# Mutating a minibinder against holo-[acyl-carrier-protein] synthase

The target is holo-[acyl-carrier-protein] synthase from Actinomycetes.

Target sequence: MIIGHGVDIVDIASFAAQLAAPGSRFGDVFTARERAESVRRANPDASFAARWAAKEAAVKAWCQACAPAAPPLAPDQLDWSHLGVITDRWGRPQLSITGDLAAALNSLTDRWGPVRWHLSLSHDGPLALASVVMSADTPPGFRVDNT

Starting binder sequence: GKTKRKARRVIKRYLRKLRRALDRGASKAALIKILNDMTAEVAATLGIDVDHAEAKVSPAKEYVENDLADSDDELLEVTEAFFLYAVEKLGPDD

Computed backbone of the complex, before any changes:
Amino acid sequence: MIIGHGVDIVDIASFAAQLAAPGSRFGDVFTARERAESVRRANPDASFAARWAAKEAAVKAWCQACAPAAPPLAPDQLDWSHLGVITDRWGRPQLSITGDLAAALNSLTDRWGPVRWHLSLSHDGPLALASVVMSADTPPGFRVDNT
Amino acid sequence: GKTKRKARRVIKRYLRKLRRALDRGASKAALIKILNDMTAEVAATLGIDVDHAEAKVSPAKEYVENDLADSDDELLEVTEAFFLYAVEKLGPDD
Repeated sequence: MIIGHGVDIVDIASFAAQLAAPGSRFGDVFTARERAESVRRANPDASFAARWAAKEAAVKAWCQACAPAAPPLAPDQLDWSHLGVITDRWGRPQLSITGDLAAALNSLTDRWGPVRWHLSLSHDGPLALASVVMSADTPPGFRVDNT
Repeated sequence: GKTKRKARRVIKRYLRKLRRALDRGASKAALIKILNDMTAEVAATLGIDVDHAEAKVSPAKEYVENDLADSDDELLEVTEAFFLYAVEKLGPDD
């Protein structure tokens, strides 16, 4: 069962300029491992942009899965580095969720049981794109509201 | 250009120094000192503020402090990648 979906598109050059701006702390949204993976790519700027798009798409999917309730953390309360994008040994992107965000997700797992994240990244020309789907198998004790 | 090539040679020299320190089992403090010296010399070679270089390459020190590398080879590869990226982004055009 799909419980949330988020999509985000990032202009690669604009994002690269934000990261490179003197005094910018925007790079702090990435862990050291995320940064290492991106700087080793053939196109580091596209990799950084795609990972940022993935973080934004994940928050959108999470907000949708929380509906009709508000998400327990507002976007300006997030530590974006706790919403990590890492690759496995075959280069497949995965979400790595830690810290306060992991704790906030417990309300969804109480409601839905185990939640799964599905992430896809792409870039072409000036744009990077990410799609995130959240799914649950079947919540225990499913109830139909007859009001 | 010539400045970026000079900075890349500095990087190679420090990577050899870092390799030798790793082979000797140097402490984290000794490895961090090598990375700090490397950052300062690369910044000087590029003619930039050391704080600008630090912003791009500080994750290499985090790899040492937090044992993020799976091997000495990975630590060297990651360190090289951060510094080469910093040269490309912060070095003079051309």

Every verdict on binding here comes from a prediction, and the structures too are computed rather than measured.

## Tryptophan in place of Pro59, methionine in place of Tyr63, alanine in place of Tyr85

Q: Do these binder mutations compromise binding relative to the starting design?

A: Yes, predicted binding is far weaker. Originally, Pro59 and Tyr63 sit against the target helix around Ala32, while Tyr85 covers target Val39, Pro44 and Phe48 and hydrogen-bonds to Asp45. The variant cannot be placed reliably. Losing both tyrosine rings may remove important packing, but no single mutation can be blamed. The starting design remains the incumbent, the best so far, on which the next step builds.

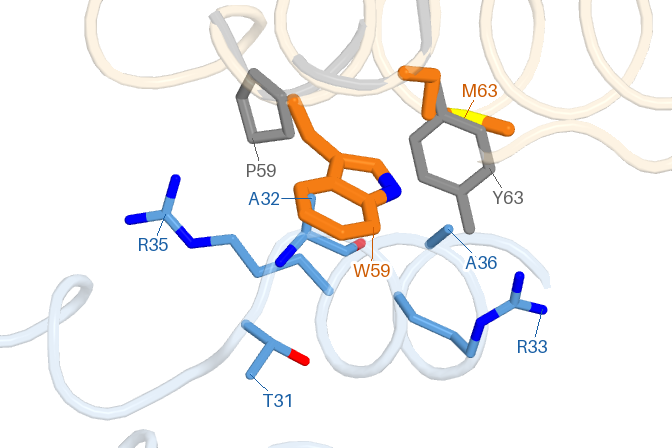
Tryptophan in place of Pro59 and methionine in place of Tyr63 are overlaid on the earlier pose, with old side chains gray, new ones orange, and target Thr31, Ala32, Arg33, Arg35 and Ala36 blue. Here and below, any dashes link polar atoms that lie close in one sampled model; the text counts only contacts that most of the models share.

## Aspartate in place of Asn36, serine in place of Ala55

Q: How does binding shift, if at all, with these two mutations?

A: It is predicted to shift upward, and both are kept. Binder position 36 has no lasting target contact in either form. Ala55 only grazes target Arg35, whereas Ser55 hydrogen-bonds to it through the binder's backbone. Binder His52 also gains a hydrogen bond to the backbone of target Ala20. These bonds plausibly help, though neither mutation is tested alone.

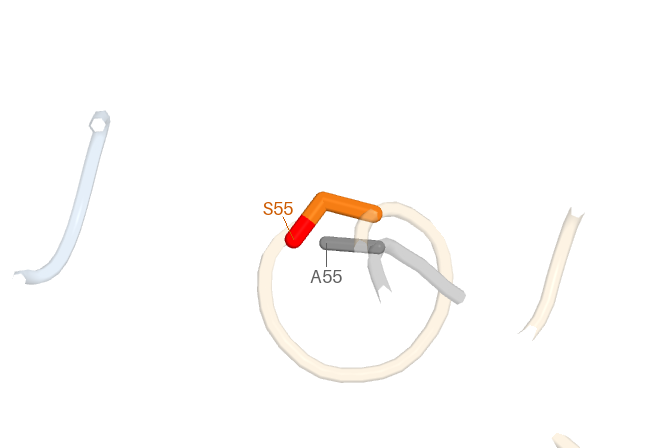
Serine in place of Ala55 is shown, with no target residue near enough to draw.

## Serine in place of Leu68

Q: What is the impact of this loop mutation on binding strength?

A: Predicted strength decreases sharply, so leucine stays. The backbone of Leu68 hydrogen-bonds to target Arg33, while serine keeps no stable contact. Serine has the same backbone atoms, so the leucine side chain probably helps hold the loop where that bond can form.

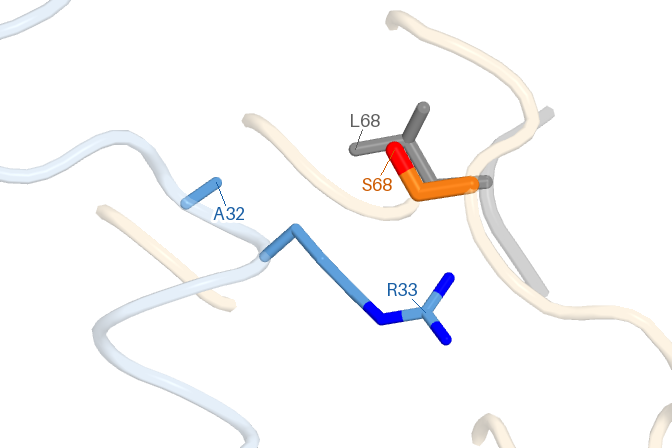
Serine in place of Leu68 appears with target Ala32 and Arg33.

## Glutamate in place of Asp23, serine in place of Asp49

Q: Does this pair compromise binding relative to the incumbent?

A: No, it is a predicted improvement, and both carry forward. One mutation lengthens an acidic side chain in the binder's first helix, and the other removes a charge from a loop. Neither site steadily touches the target before or after, so contacts do not explain the gain.

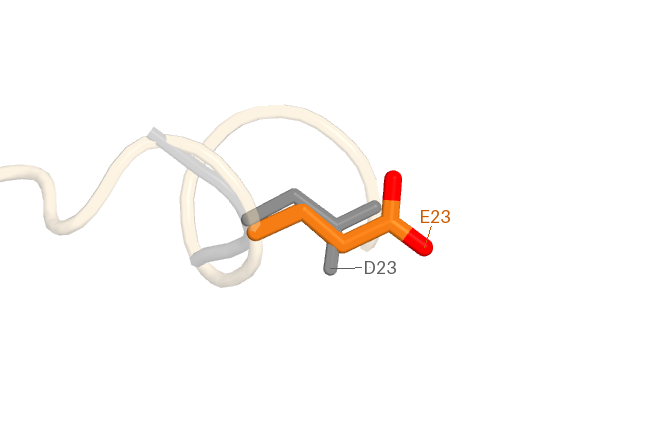
Glutamate in place of Asp23 is shown, with no target residue within drawing range.

## Aspartate in place of Ala81, tyrosine in place of Phe82, asparagine in place of Lys89

Q: Can you tell how binding shifts with these fourth-helix mutations?

A: It shifts far downward in the prediction, and the incumbent stands. Beforehand, Ala81 rests on target Val39, Phe82 lies against target Arg35, Ala36 and Val39, and Lys89 forms a salt bridge with target Asp45. No dependable pose emerges afterward. A charge beside the nonpolar valine and a lost ion pair are both plausible causes.

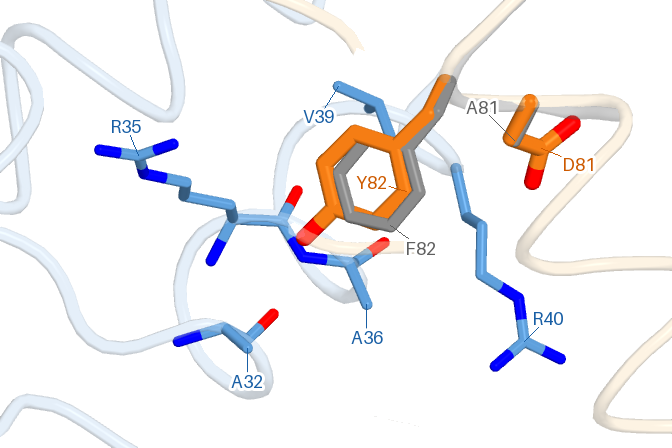
Tyrosine in place of Phe82 and aspartate in place of Ala81 are overlaid on the earlier pose beside target Ala32, Arg35, Ala36, Val39 and Arg40.

## Tryptophan in place of Pro59, glutamate in place of Lys89, tyrosine in place of Leu90

Q: What do these mutations do to binding strength?

A: Computed strength decreases, and none is kept. Trp59 retains proline's contact with target Arg35 but trades Ala32 for Phe48. Tyr90 packs against target Ala20, which leucine only brushes, and bonds to its backbone. Elsewhere, binder Lys56 gains packing on target Leu19, but His52 loses its hydrogen bond and Tyr63 leaves target Arg33. Glu89 turns the salt bridge with target Asp45 into a meeting of negative charges, which may help outweigh the new contacts.

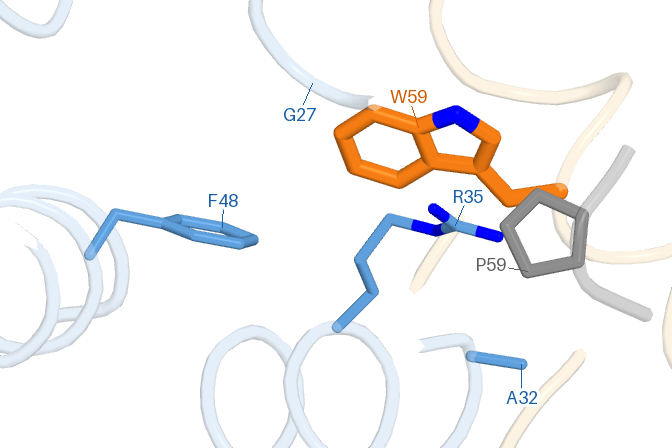
Tryptophan in place of Pro59 appears with target Gly27, Ala32, Arg35 and Phe48.

## Glutamate in place of Ala26, alanine in place of Asp51, leucine in place of Phe82

Q: Does this step compromise binding?

A: No, predicted binding improves, and all three join the incumbent. Binder positions 26 and 51 make no persistent target contact either way. Leu82 keeps phenylalanine's hydrophobic contact with target Val39 but gives up Arg35 and Ala36, so the contacts offer no clear reason for the gain.

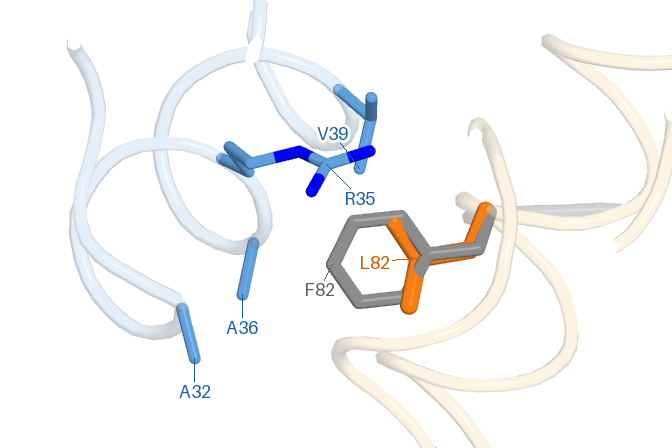
Leucine in place of Phe82 appears with target Ala32, Arg35, Ala36 and Val39.

## Alanine in place of Leu68, tyrosine in place of Ala81

Q: Which way, if either, does binding move with this pair?

A: Modelled binding drops steeply, and both are discarded. In the incumbent, Leu68 both hydrogen-bonds to and leans on target Arg33, while Ala81 fits against target Val39 and Arg40. The variant has no trustworthy pose. Alanine may support the loop poorly, as serine seems to, and tyrosine may crowd a space suited to a methyl group.

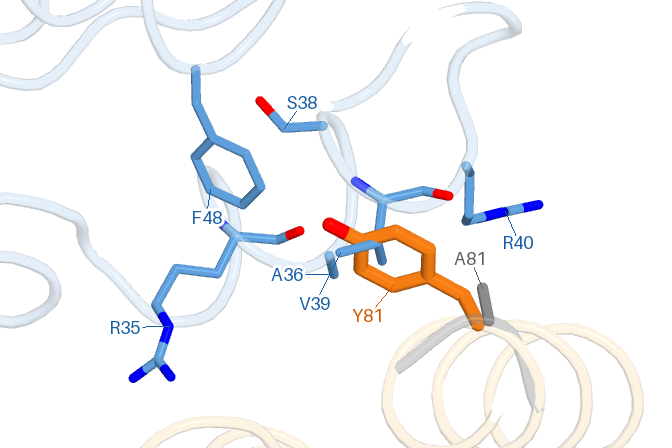
Tyrosine in place of Ala81 is overlaid on the earlier pose among target Arg35, Ala36, Ser38, Val39, Arg40 and Phe48.

## Aspartate in place of Glu77

Q: How does shortening this acidic side chain affect binding strength?

A: Predicted strength is essentially unaffected, and glutamate stays. Glu77 forms a salt bridge with target Arg40, which aspartate scarcely reaches. This bridge therefore seems dispensable, perhaps because binder Glu74 can pair with the same arginine.

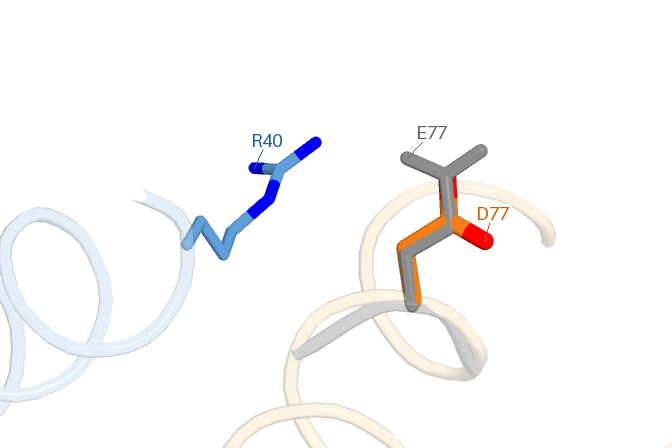
Aspartate in place of Glu77 appears with target Arg40.

## Methionine in place of Lys56

Q: Does this third-helix mutation compromise binding?

A: No, it is a computed improvement, and methionine is adopted. Lys56 hydrogen-bonds to the backbone of target Leu19, whereas Met56 only skims target Leu19, Ala20 and Arg35. Contacts alone do not account for this. An uncharged side chain may be more comfortable between nonpolar residues and a positive arginine.

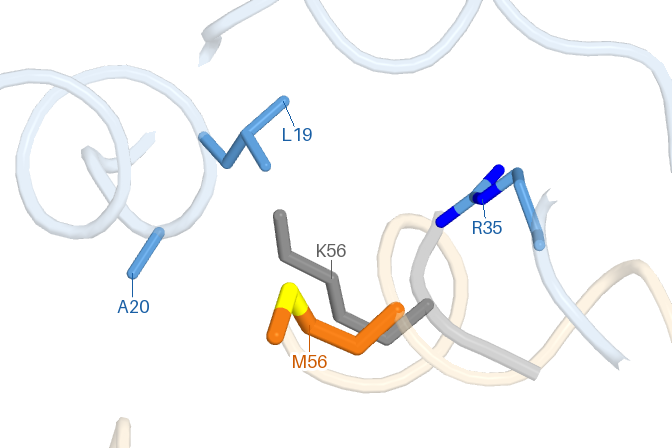
Methionine in place of Lys56 appears with target Leu19, Ala20 and Arg35.

## Threonine in place of His52, glutamate in place of Lys89

Q: How does binding shift, if at all, in this variant?

A: It is predicted to shift downward, so the incumbent holds. His52 bonds to the backbone of target Ala20 and lies against the target loop at Ala21 and Pro22, and threonine maintains none of this. Glu89 again puts a like charge near target Asp45, and binder Leu68 loses its packing on target Arg33. Either mutation could be responsible.

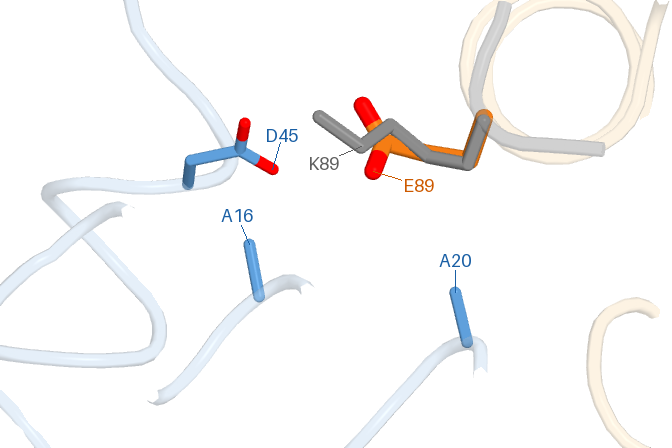
Glutamate in place of Lys89 appears with target Ala16, Ala20 and Asp45.

## Glutamate in place of Ala29, lysine in place of His52

Q: What impact does this pair have on binding strength?

A: Expected strength decreases, and neither is retained. Binder position 29 has no steady contact before or after. Lys52 bonds to the backbones of target Ala20 and Ala21 but lacks histidine's packing against the loop. Binder Leu68 and Leu90 also lose packing on target Arg33 and Ala20, respectively. A flat ring may serve this loop better than an extra hydrogen bond does.

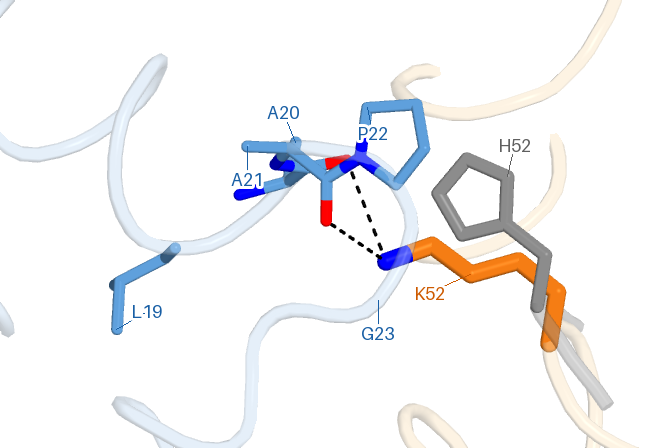
Lysine in place of His52 appears with target Leu19, Ala20, Ala21, Pro22 and Gly23.

## Glutamine in place of Ser58, lysine in place of Tyr63, alanine in place of Val78

Q: Do these mutations compromise binding relative to the incumbent?

A: Yes, severely in the prediction, and all are dropped. Ser58 only grazes target Arg35, but Tyr63 covers target Ala32, Arg33 and Ala36, and Val78 meets target Ala36 and Arg40. The variant's placement is too uncertain to read contacts from. Lysine may be repelled by the target's arginines, and alanine may leave a gap.

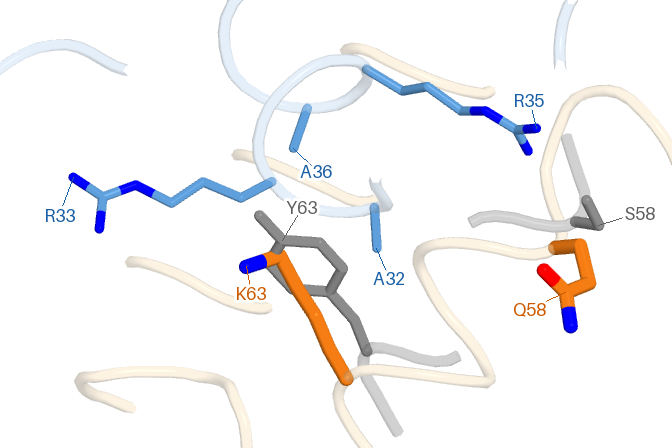
Lysine in place of Tyr63 and glutamine in place of Ser58 appear with target Ala32, Arg33, Arg35 and Ala36.

## Tyrosine in place of His52, glutamate in place of Tyr63

Q: Can you say how binding shifts with these two?

A: Predicted binding falls a long way, leaving the incumbent in place. Tyr52 keeps the bond to target Ala20 and the packing on Pro22, though not on Ala21. Glu63 hardly touches the patch that tyrosine covers. Binder Leu68 loses both contacts with target Arg33, and Leu90 its packing on target Ala20. Even an opposite charge near that arginine seems a poor substitute for a ring, although the mutations are not separated.

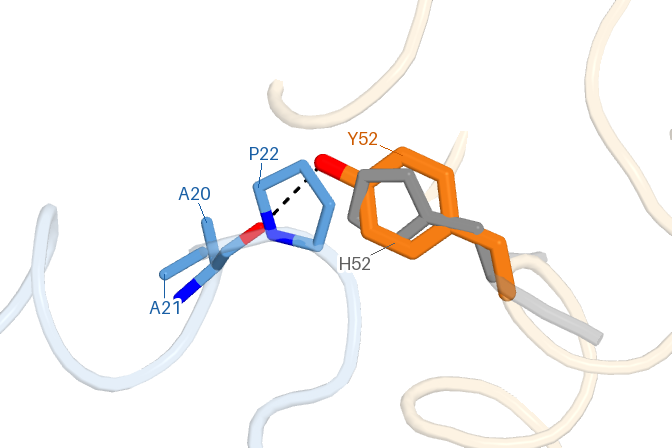
Tyrosine in place of His52 appears with target Ala20, Ala21 and Pro22.

## Aspartate in place of Glu74

Q: What is this mutation's effect on binding strength?

A: Modelled strength is about the same, and glutamate remains. Aspartate preserves the salt bridge to target Arg40 and adds a hydrogen bond to it from the binder's backbone. Either acid appears to suffice.

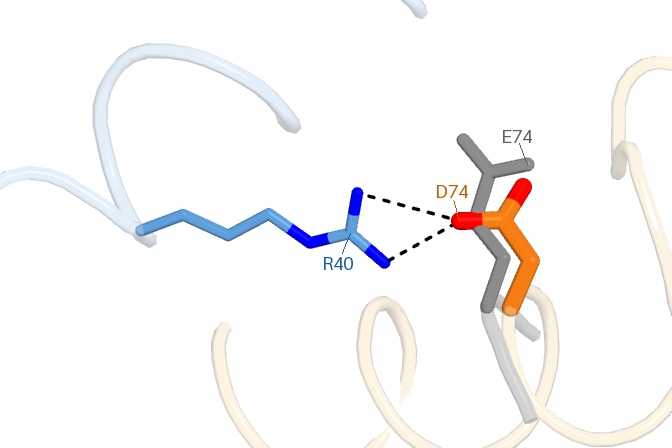
Aspartate in place of Glu74 appears with target Arg40.

## Phenylalanine in place of Leu82

Q: Does restoring the original residue compromise binding?

A: No, it roughly matches the incumbent in the prediction, and leucine stays. The ring regains target Arg35 and Ala36 alongside Val39 without evident benefit. This suggests that the earlier gain involving leucine may owe something to its companion mutations.

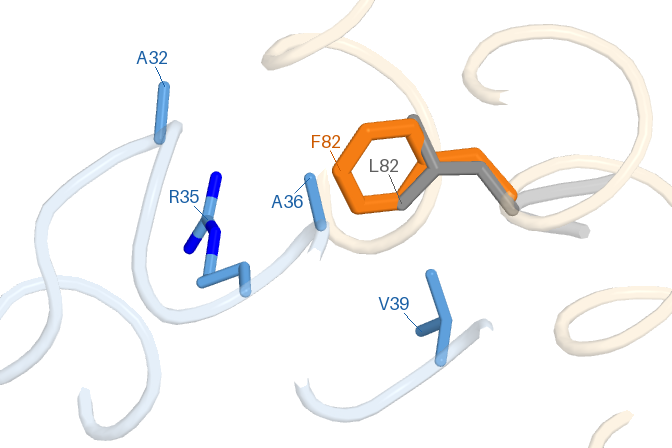
Phenylalanine in place of Leu82 appears with target Ala32, Arg35, Ala36 and Val39.

## Isoleucine in place of Leu82, leucine in place of Tyr85, threonine in place of Lys89

Q: Where does binding go with this trio?

A: It is predicted to go far down, and none carries forward. No reliable pose is found to compare with the incumbent's hold on target Val39, Pro44, Asp45 and Phe48. Leu85 cannot supply tyrosine's hydrogen bond, nor Thr89 lysine's salt bridge, so target Asp45 probably loses both partners. Isoleucine's different branching could also matter.

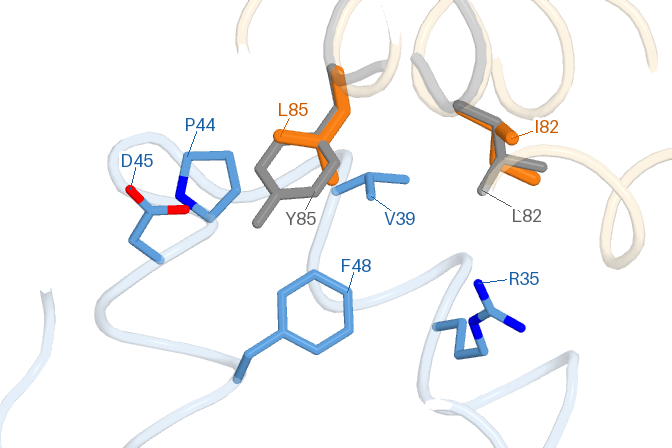
Leucine in place of Tyr85 and isoleucine in place of Leu82 are overlaid on the earlier pose beside target Arg35, Val39, Pro44, Asp45 and Phe48.

## Phenylalanine in place of Met56, phenylalanine in place of Tyr63, histidine in place of Tyr85

Q: How do these aromatic residues affect binding strength?

A: Computed strength is about unchanged, so the incumbent is retained. Phe56 packs against target Leu19 and Ala20, which methionine only brushes. Phe63 covers the same patch as tyrosine, suggesting the hydroxyl is unnecessary. His85 preserves tyrosine's packing and its hydrogen bond to target Asp45, against which binder Lys89 now also packs.

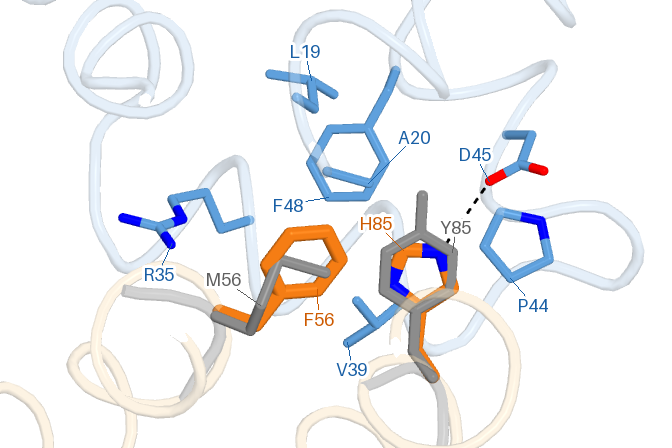
Histidine in place of Tyr85 and phenylalanine in place of Met56 appear with target Leu19, Ala20, Arg35, Val39, Pro44, Asp45 and Phe48.

## The resulting design and what the target wants

The best design is the incumbent formed by methionine in place of Lys56. It also carries the new Glu23, Glu26, Asp36, Ser49, Ala51, Ser55 and Leu82. Its predicted binding is far better than the starting design's, and its interface is modelled with confidence.

Final binder sequence: GKTKRKARRVIKRYLRKLRRALERGESKAALIKILDDMTAEVAATLGISVAHAESMVSPAKEYVENDLADSDDELLEVTEALFLYAVEKLGPDD

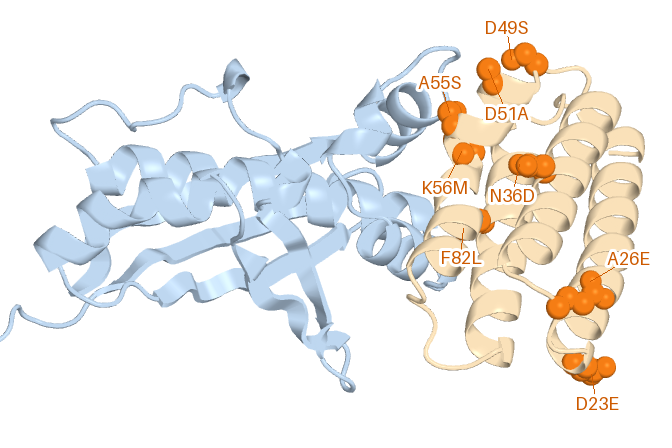
The whole final complex shows the target in pale blue and the binder in pale orange, with side chains that differ from the start as orange spheres.

The predictions favor an aromatic ring at binder position 63 over target Ala32, Arg33 and Ala36, with binder Leu68 beside that arginine. At binder position 85 they favor a ring that can hydrogen-bond, tyrosine or histidine, covering target Val39, Pro44 and Phe48 and joining binder Lys89 in engaging target Asp45. Toward the target's Leu19 to Pro22 stretch, they favor histidine at binder position 52 and an uncharged, hydrophobic residue at 56.

The favored binder also keeps Ser55, Pro59, Val78 and the small Ala81 against the target helix. Its position 82 accepts leucine or phenylalanine, and positions 74 and 77 accept either acid near target Arg40.

In the binder, the predictions disfavor a charge at 63, a small residue at 68, bulk or charge at 81, loss of the ring at 85 and an acid at 89. Of these warnings, only the one at 68 rests on a mutation tested alone, and the others are inferred from combinations.